The target is a DUF4398 domain-containing protein from a Verrucomicrobiota bacterium, and the binder is a nanobody.

Target sequence, possibly one domain of the protein: MRTTKTTRATVICMVLSGCVALTACKRASDEPRLETKNPKVAASQLEQAFASAPSDVAEQAKAAAQAMQAGEYERAITSLEAVRGQENLTLEQGMAVHSSVVSMEAKLIQAIQAGDPNAKRAYELLKALKRN

Starting nanobody sequence: QVQLVESGGGLVQAGGSLRLSCAASGIDFRLSSMAWYRQDPGKQRALVARIYPNGLTKYDDSVKGRFTISRDNAKNTVHLQMNSLKPEDTAVYYCNARPFGEKEGYWGQGTQVTVSS

Structure prediction before any mutation:
Amino acid sequence: MRTTKTTRATVICMVLSGCVALTACKRASDEPRLETKNPKVAASQLEQAFASAPSDVAEQAKAAAQAMQAGEYERAITSLEAVRGQENLTLEQGMAVHSSVVSMEAKLIQAIQAGDPNAKRAYELLKALKRN
Amino acid sequence: QVQLVESGGGLVQAGGSLRLSCAASGIDFRLSSMAWYRQDPGKQRALVARIYPNGLTKYDDSVKGRFTISRDNAKNTVHLQMNSLKPEDTAVYYCNARPFGEKEGYWGQGTQVTVSS
Repeated sequence: MRTTKTTRATVICMVLSGCVALTACKRASDEPRLETKNPKVAASQLEQAFASAPSDVAEQAKAAAQAMQAGEYERAITSLEAVRGQENLTLEQGMAVHSSVVSMEAKLIQAIQAGDPNAKRAYELLKALKRN
Repeated sequence: QVQLVESGGGLVQAGGSLRLSCAASGIDFRLSSMAWYRQDPGKQRALVARIYPNGLTKYDDSVKGRFTISRDNAKNTVHLQMNSLKPEDTAVYYCNARPFGEKEGYWGQGTQVTVSS
């Protein structure tokens, strides 16, 4: 019988025995950095992703996050354009910008359905931002 | 179409002040980023100061604490207050406007600033 059982699985035994304590720790730091449709969650993620950026960039990200949290549609979108225009974004920063755009779009669609006239204008600006 | 008209340049003694103004028309000024650039002979234009639609600003390090950019959305104007001027500040200063969603901006004609020692 040719059992070519490669012992690559022996590494798995370490996972079962040693990782129980480490998996307990993952709960505190493992909140996923997922794409979200909630502008308040996306705003918090945006600020966090840019916390170590140069101060002028971090200030723009904070302004974007504050406008998102306040429901200031046009201000949020123009601040997001300024943040997105930064070169050499990290993966985390790029994902945070994307989540901010997605969450604002979701919010604006809901506001349009609720009859908010300011949401229609803001939605047109958001589409222009996404096109570029 | 788009017009940017600068004013306020001139000759001034070192340590003096000037206030540059730029009147804009043909753009959605409220949603535009406005800036002042300078150009030295034979060089590309360099950013001096920018002001975003949200009011946040960015300055070149050499002018921080001496220059202040501001905007008046009601009058579609941007200003550069230039204090504690030095001979090194001598250049042609250009107004720049970048409307929302556009990659490139529009330029004024330029105004000469000359600081004598």

The site is mostly helical. It includes the target's acidic Asp56, Glu59, Glu74 and Glu81, polar Gln60 and Ser79, and nonpolar Ile77, Leu125, Ala128 and Leu129. Numbering runs sequentially along each chain, with no antibody scheme applied. All structures and outcomes here are computed, and none has been checked by experiment.

Q: What do the swaps Y52W and L56I, both in the nanobody's CDR2, do to the starting design?

A: Predicted binding is improved, and this becomes the running best. Trp52 lies against the target's Gln60 and Ala82 as tyrosine did, while Ile56 keeps leucine's contacts with target Glu59 and Gln60. The larger ring may cover more surface, but this trial cannot separate the swaps.

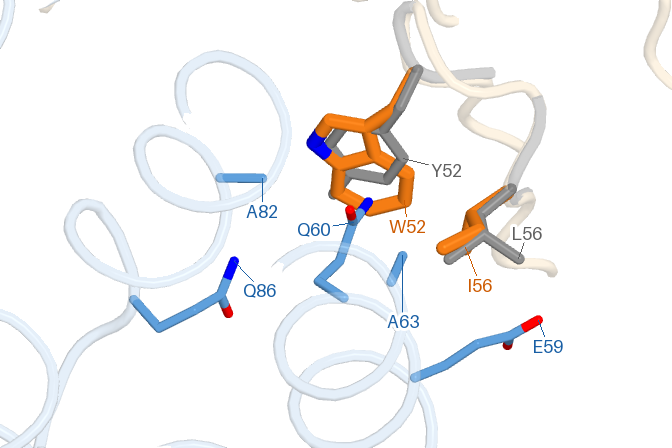
Y52W and L56I, with old side chains in gray, new ones in orange, and target residues including Glu59, Gln60 and Ala82 in blue. Only one of the repeated predictions is pictured each time, with dashes for its possible hydrogen bonds; the text goes by what most predictions agree on, which may be fewer bonds.

Q: What happens when I56L puts the original leucine back?

A: The modelled interface improves, so Leu56 is carried forward with Trp52. Either isomer meets target Glu59 and Gln60, leaving the preference unexplained locally, although binder Leu31 gains contact with target Glu74. The running best now differs from the start only by Y52W, which earns that swap the credit so far.

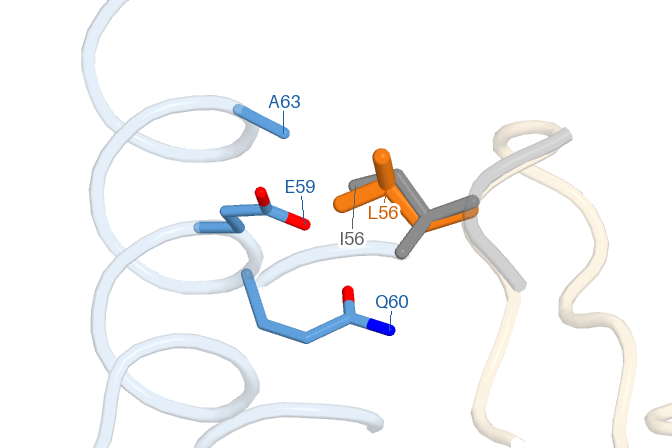
I56L beside target Glu59, Gln60 and Ala63.

Q: How does K58L, in CDR2, fare?

A: Predicted affinity decreases, and Lys58 stays. Lysine forms a salt bridge with the target's Asp56. Leucine still touches that aspartate but offers it no opposite charge, which is the likely cost. Binder Leu31 also loses contact with target Glu74.

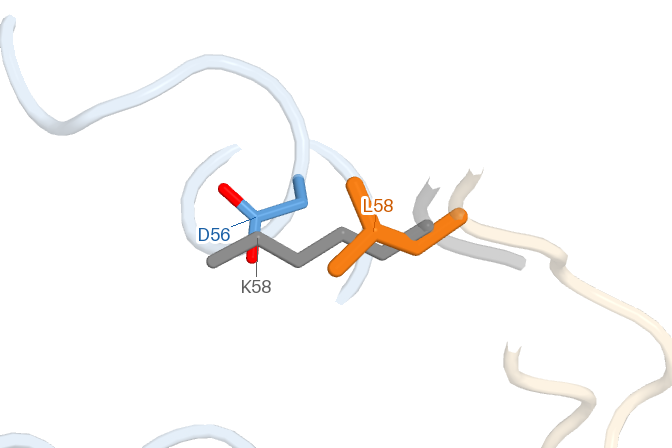
K58L next to target Asp56.

Q: What comes of D28E in CDR1 together with G101L in CDR3?

A: Predicted affinity increases, and both swaps enter the running best. Leu101 retains glycine's backbone hydrogen bond to target Glu81 and adds packing against Glu81, Ala128, Leu129 and Asn132. Glu28 gives up aspartate's salt bridge to target Arg121 and finds no lasting partner, while binder Trp52 leaves target Ala82. The added nonpolar packing plausibly outweighs these losses, though this trial isolates neither swap.

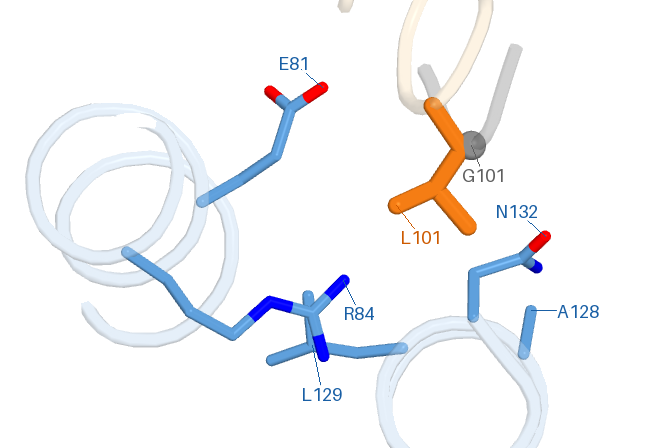
G101L among target Glu81, Arg84, Ala128, Leu129 and Asn132.

Q: What about R30G in CDR1 with L56Y in CDR2?

A: The modelled interface deteriorates sharply, and neither swap is kept. Glycine removes Arg30's salt bridge with target Glu74, along with its closeness to the like-charged target Arg121. Tyr56 rests on target Asp56 and Glu59 instead of Glu59 and Gln60. Either change could be responsible, and a new salt bridge from binder Glu28 to Arg121 does not compensate.

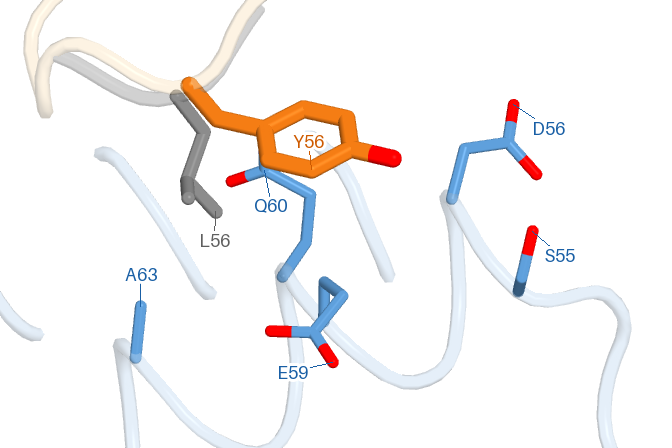
L56Y near target Asp56, Glu59 and Gln60.

Q: How does the design respond to W52Y paired with F100I in CDR3?

A: Predicted binding is greatly reduced, so the running best stands. There, Trp52 touches target Gln60, and Phe100 lies across target Ile77, Thr78, Glu81 and Leu125. With both side chains made smaller, the nanobody cannot be placed reliably, so there are no new contacts to interpret.

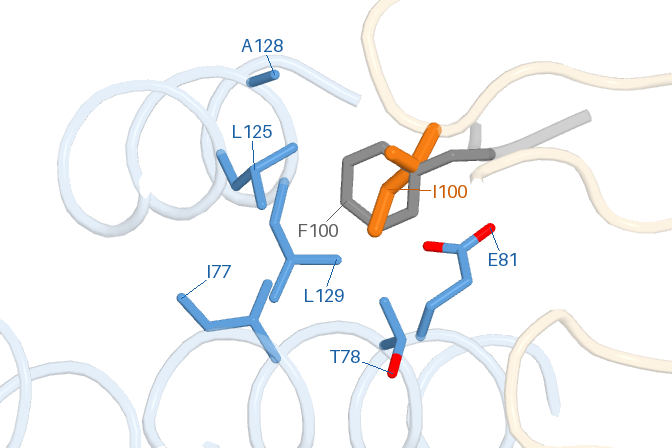
F100I with target residues including Ile77, Thr78, Glu81 and Leu125.

Q: What follows when L56Q and L101K replace leucines in CDR2 and CDR3?

A: Predicted affinity decreases steeply, and both leucines remain. Gln56 only grazes target Glu59, Gln60 and Ala63. Lys101 keeps the backbone bond to target Glu81 and the packing with Ala128 and Leu129, and adds a hydrogen bond to the backbone of target Arg131, but it brings positive charge near target Arg84. Looser packing and repulsion may both contribute.

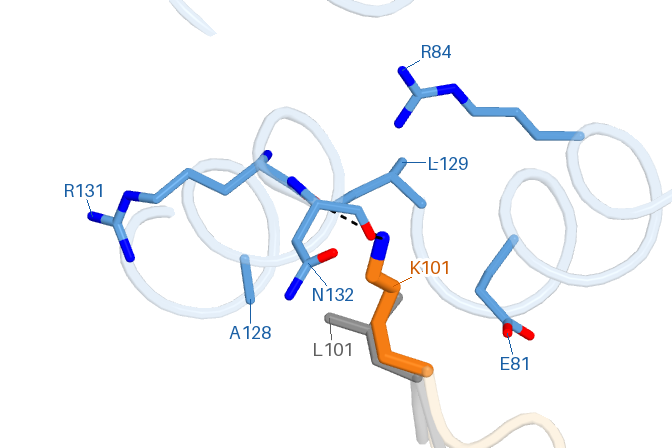
L101K amid target Glu81, Arg84, Ala128, Leu129 and Arg131.

Q: What is the effect of L31R in CDR1 combined with L56K?

A: The modelled interface deteriorates badly, and the pair is dropped. In the running best, Leu31 sits against target Leu125, and Leu56 against target Glu59 and Gln60. The variant has no dependable modelled position. A charged arginine may suit Leu125 poorly, but the blame cannot be assigned to one swap.

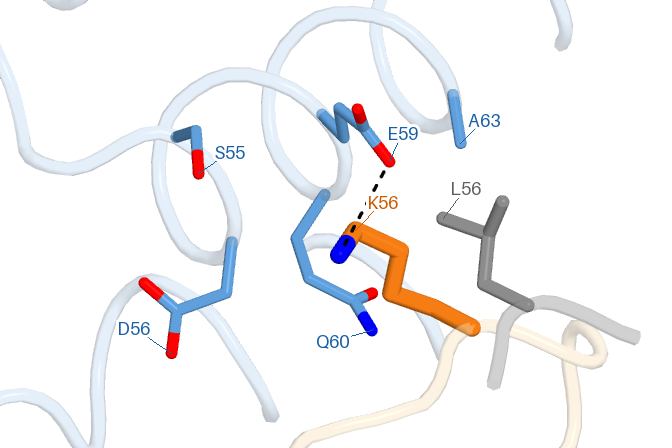
L56K with target residues including Asp56, Glu59 and Gln60.

Q: Does P53L, in CDR2, make a difference?

A: Predicted binding is much reduced, so Pro53 is retained. Both residues touch target Thr78, and the only loss is binder Leu101's contact with target Asn132. The contacts hardly explain so large an effect; proline's rigid ring may help hold the loop in shape.

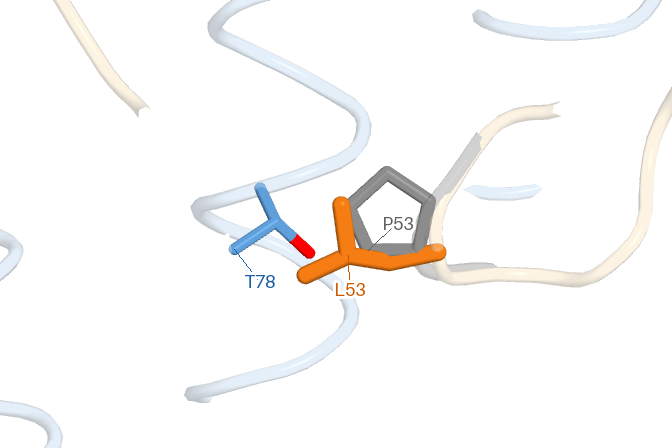
P53L beside target Thr78.

Q: How do N54E in CDR2 and L101G in CDR3 work out together?

A: Predicted affinity decreases greatly, and neither is adopted. Asn54 hydrogen-bonds to target Gln60 and Ser79, whereas Glu54 here leans on target Arg75. Gly101 makes backbone bonds to target Glu81 and Asn132 but lacks leucine's packing. Elsewhere, binder Phe100 gains target Leu129 and binder Pro53 loses target Thr78. Losses in both loops probably add up.

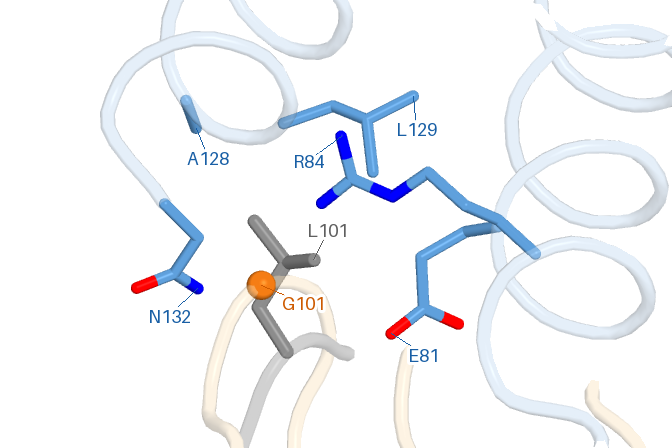
L101G near target Glu81, Ala128, Leu129 and Asn132.

Q: And if L101G comes with W52Y instead?

A: The modelled interface deteriorates severely, leaving the running best in place. Tyr52 touches target Gln60 and regains Ala82, while Gly101 again offers only backbone bonds. Both swaps restore smaller starting residues, so the design may bury less surface despite the recovered contact.

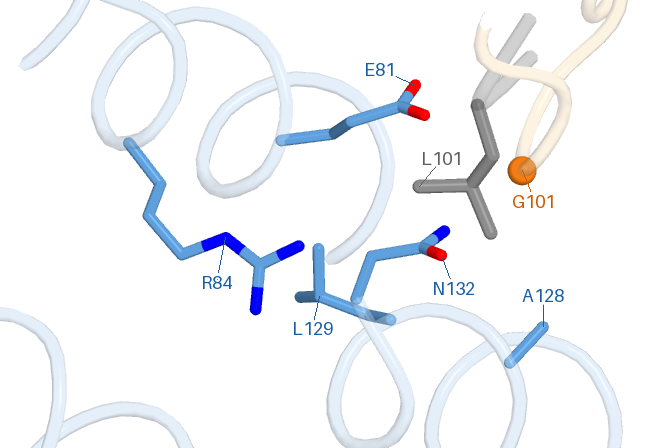
L101G with target Glu81, Arg84, Ala128, Leu129 and Asn132.

Q: What do W52L and N54P do within CDR2?

A: Predicted binding is strongly reduced, and both are discarded. Leu52 still reaches target Gln60, but with less surface than tryptophan. Pro54 touches target Arg75 and has no side-chain amide to replace asparagine's bonds to target Gln60 and Ser79. Proline might also distort the loop, though the swaps' shares are unknown.

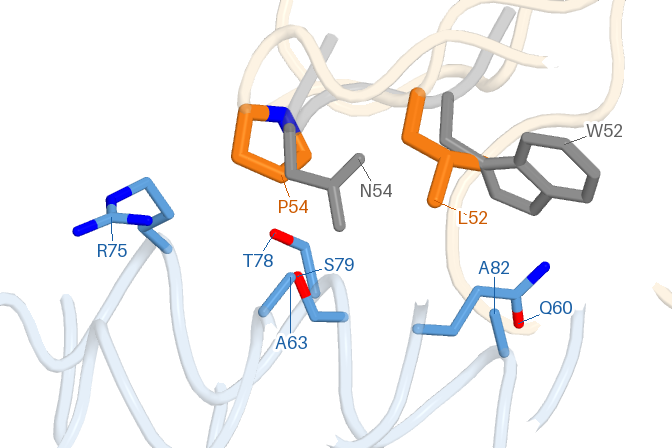
W52L and N54P among target Gln60, Arg75, Ser79 and Ala82.

Q: How does N54E fare alone?

A: Predicted affinity decreases, so Asn54 stays. This time glutamate preserves the hydrogen bonds to target Gln60 and Ser79, so lost partners do not explain the result. Its extra length or its charge may fit less comfortably than a short, neutral amide.

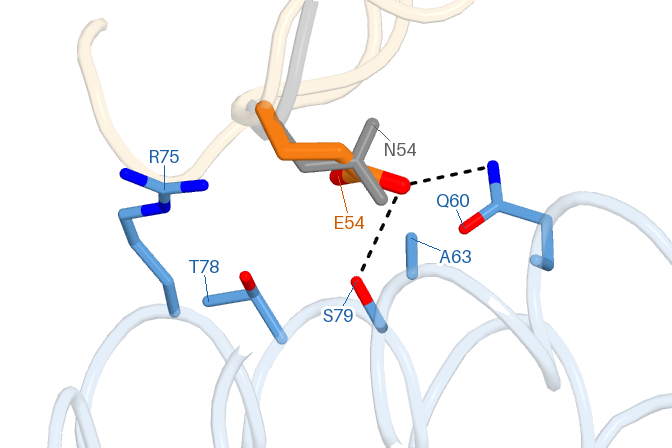
N54E beside target Gln60, Arg75 and Ser79.

Q: What does F100I do by itself?

A: The modelled interface deteriorates greatly, and Phe100 is kept. Isoleucine still meets target Ile77, Thr78 and Glu81, but Leu125 passes to binder Leu101, which loses its backbone bond to Glu81. Binder Trp52 trades target Gln60 for Ala82, and binder Lys58 loses its salt bridge. Such widespread changes suggest that the aromatic ring helps seat the whole nanobody.

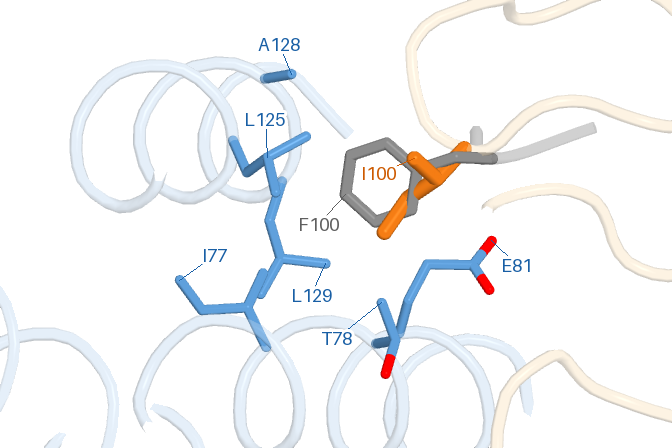
F100I amid target Ile77, Thr78, Glu81 and Leu125.

Q: What is the result of L101G on its own?

A: Predicted binding is reduced, and Leu101 remains. Glycine's backbone bonds to target Glu81 and Asn132 apparently cannot replace leucine's packing, which also covers Ala128 and Leu129. The setback is smaller than when W52Y or N54E accompanies it, suggesting that each of those carries its own cost.

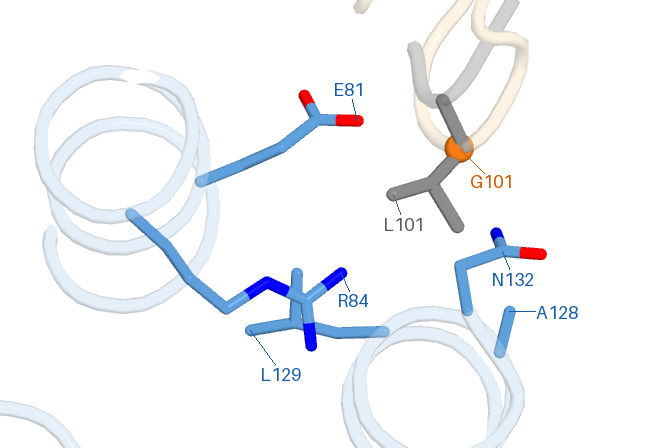
L101G facing target Glu81, Ala128, Leu129 and Asn132.

The overall best design carries D28E, Y52W and G101L. Its predicted binding is greatly improved over the start, and its interface is modelled with confidence.

Final nanobody sequence: QVQLVESGGGLVQAGGSLRLSCAASGIEFRLSSMAWYRQDPGKQRALVARIWPNGLTKYDDSVKGRFTISRDNAKNTVHLQMNSLKPEDTAVYYCNARPFLEKEGYWGQGTQVTVSS

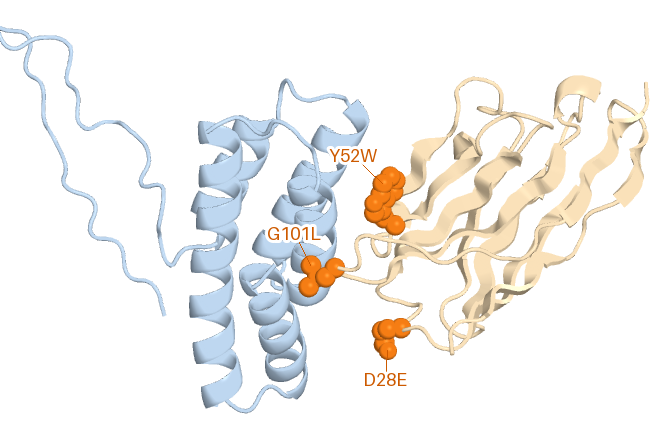
The final complex, with the target pale blue, the nanobody pale orange and the side chains changed from the start as orange spheres.

For this target, the predictions favor large nonpolar side chains supported by well-placed polar ones. In CDR3, they favor aromatic Phe100 against the target's Ile77, Thr78, Glu81 and Leu125, with Leu101 covering target Ala128 and Leu129 while its backbone bonds to Glu81. In CDR2, they favor broad Trp52 on target Gln60, rigid Pro53, neutral Asn54 bonding to target Gln60 and Ser79, and Leu56 along target Glu59 and Gln60.

Positive binder residues meet the target's acids: Lys58 pairs with Asp56, Arg30 with Glu74, and Arg98 with Glu81, though only Lys58 is tested alone. Binder Leu31 adds packing on target Leu125, while Glu28 is carried along with no demonstrated benefit.

The predictions argue against shrinking binder positions 52, 100 or 101, exchanging Pro53 or Lys58 for leucine, and putting glutamate at 54. Designs with charged or polar residues in place of the leucines at 31, 56 and 101 also fare poorly, although that evidence comes only from paired swaps.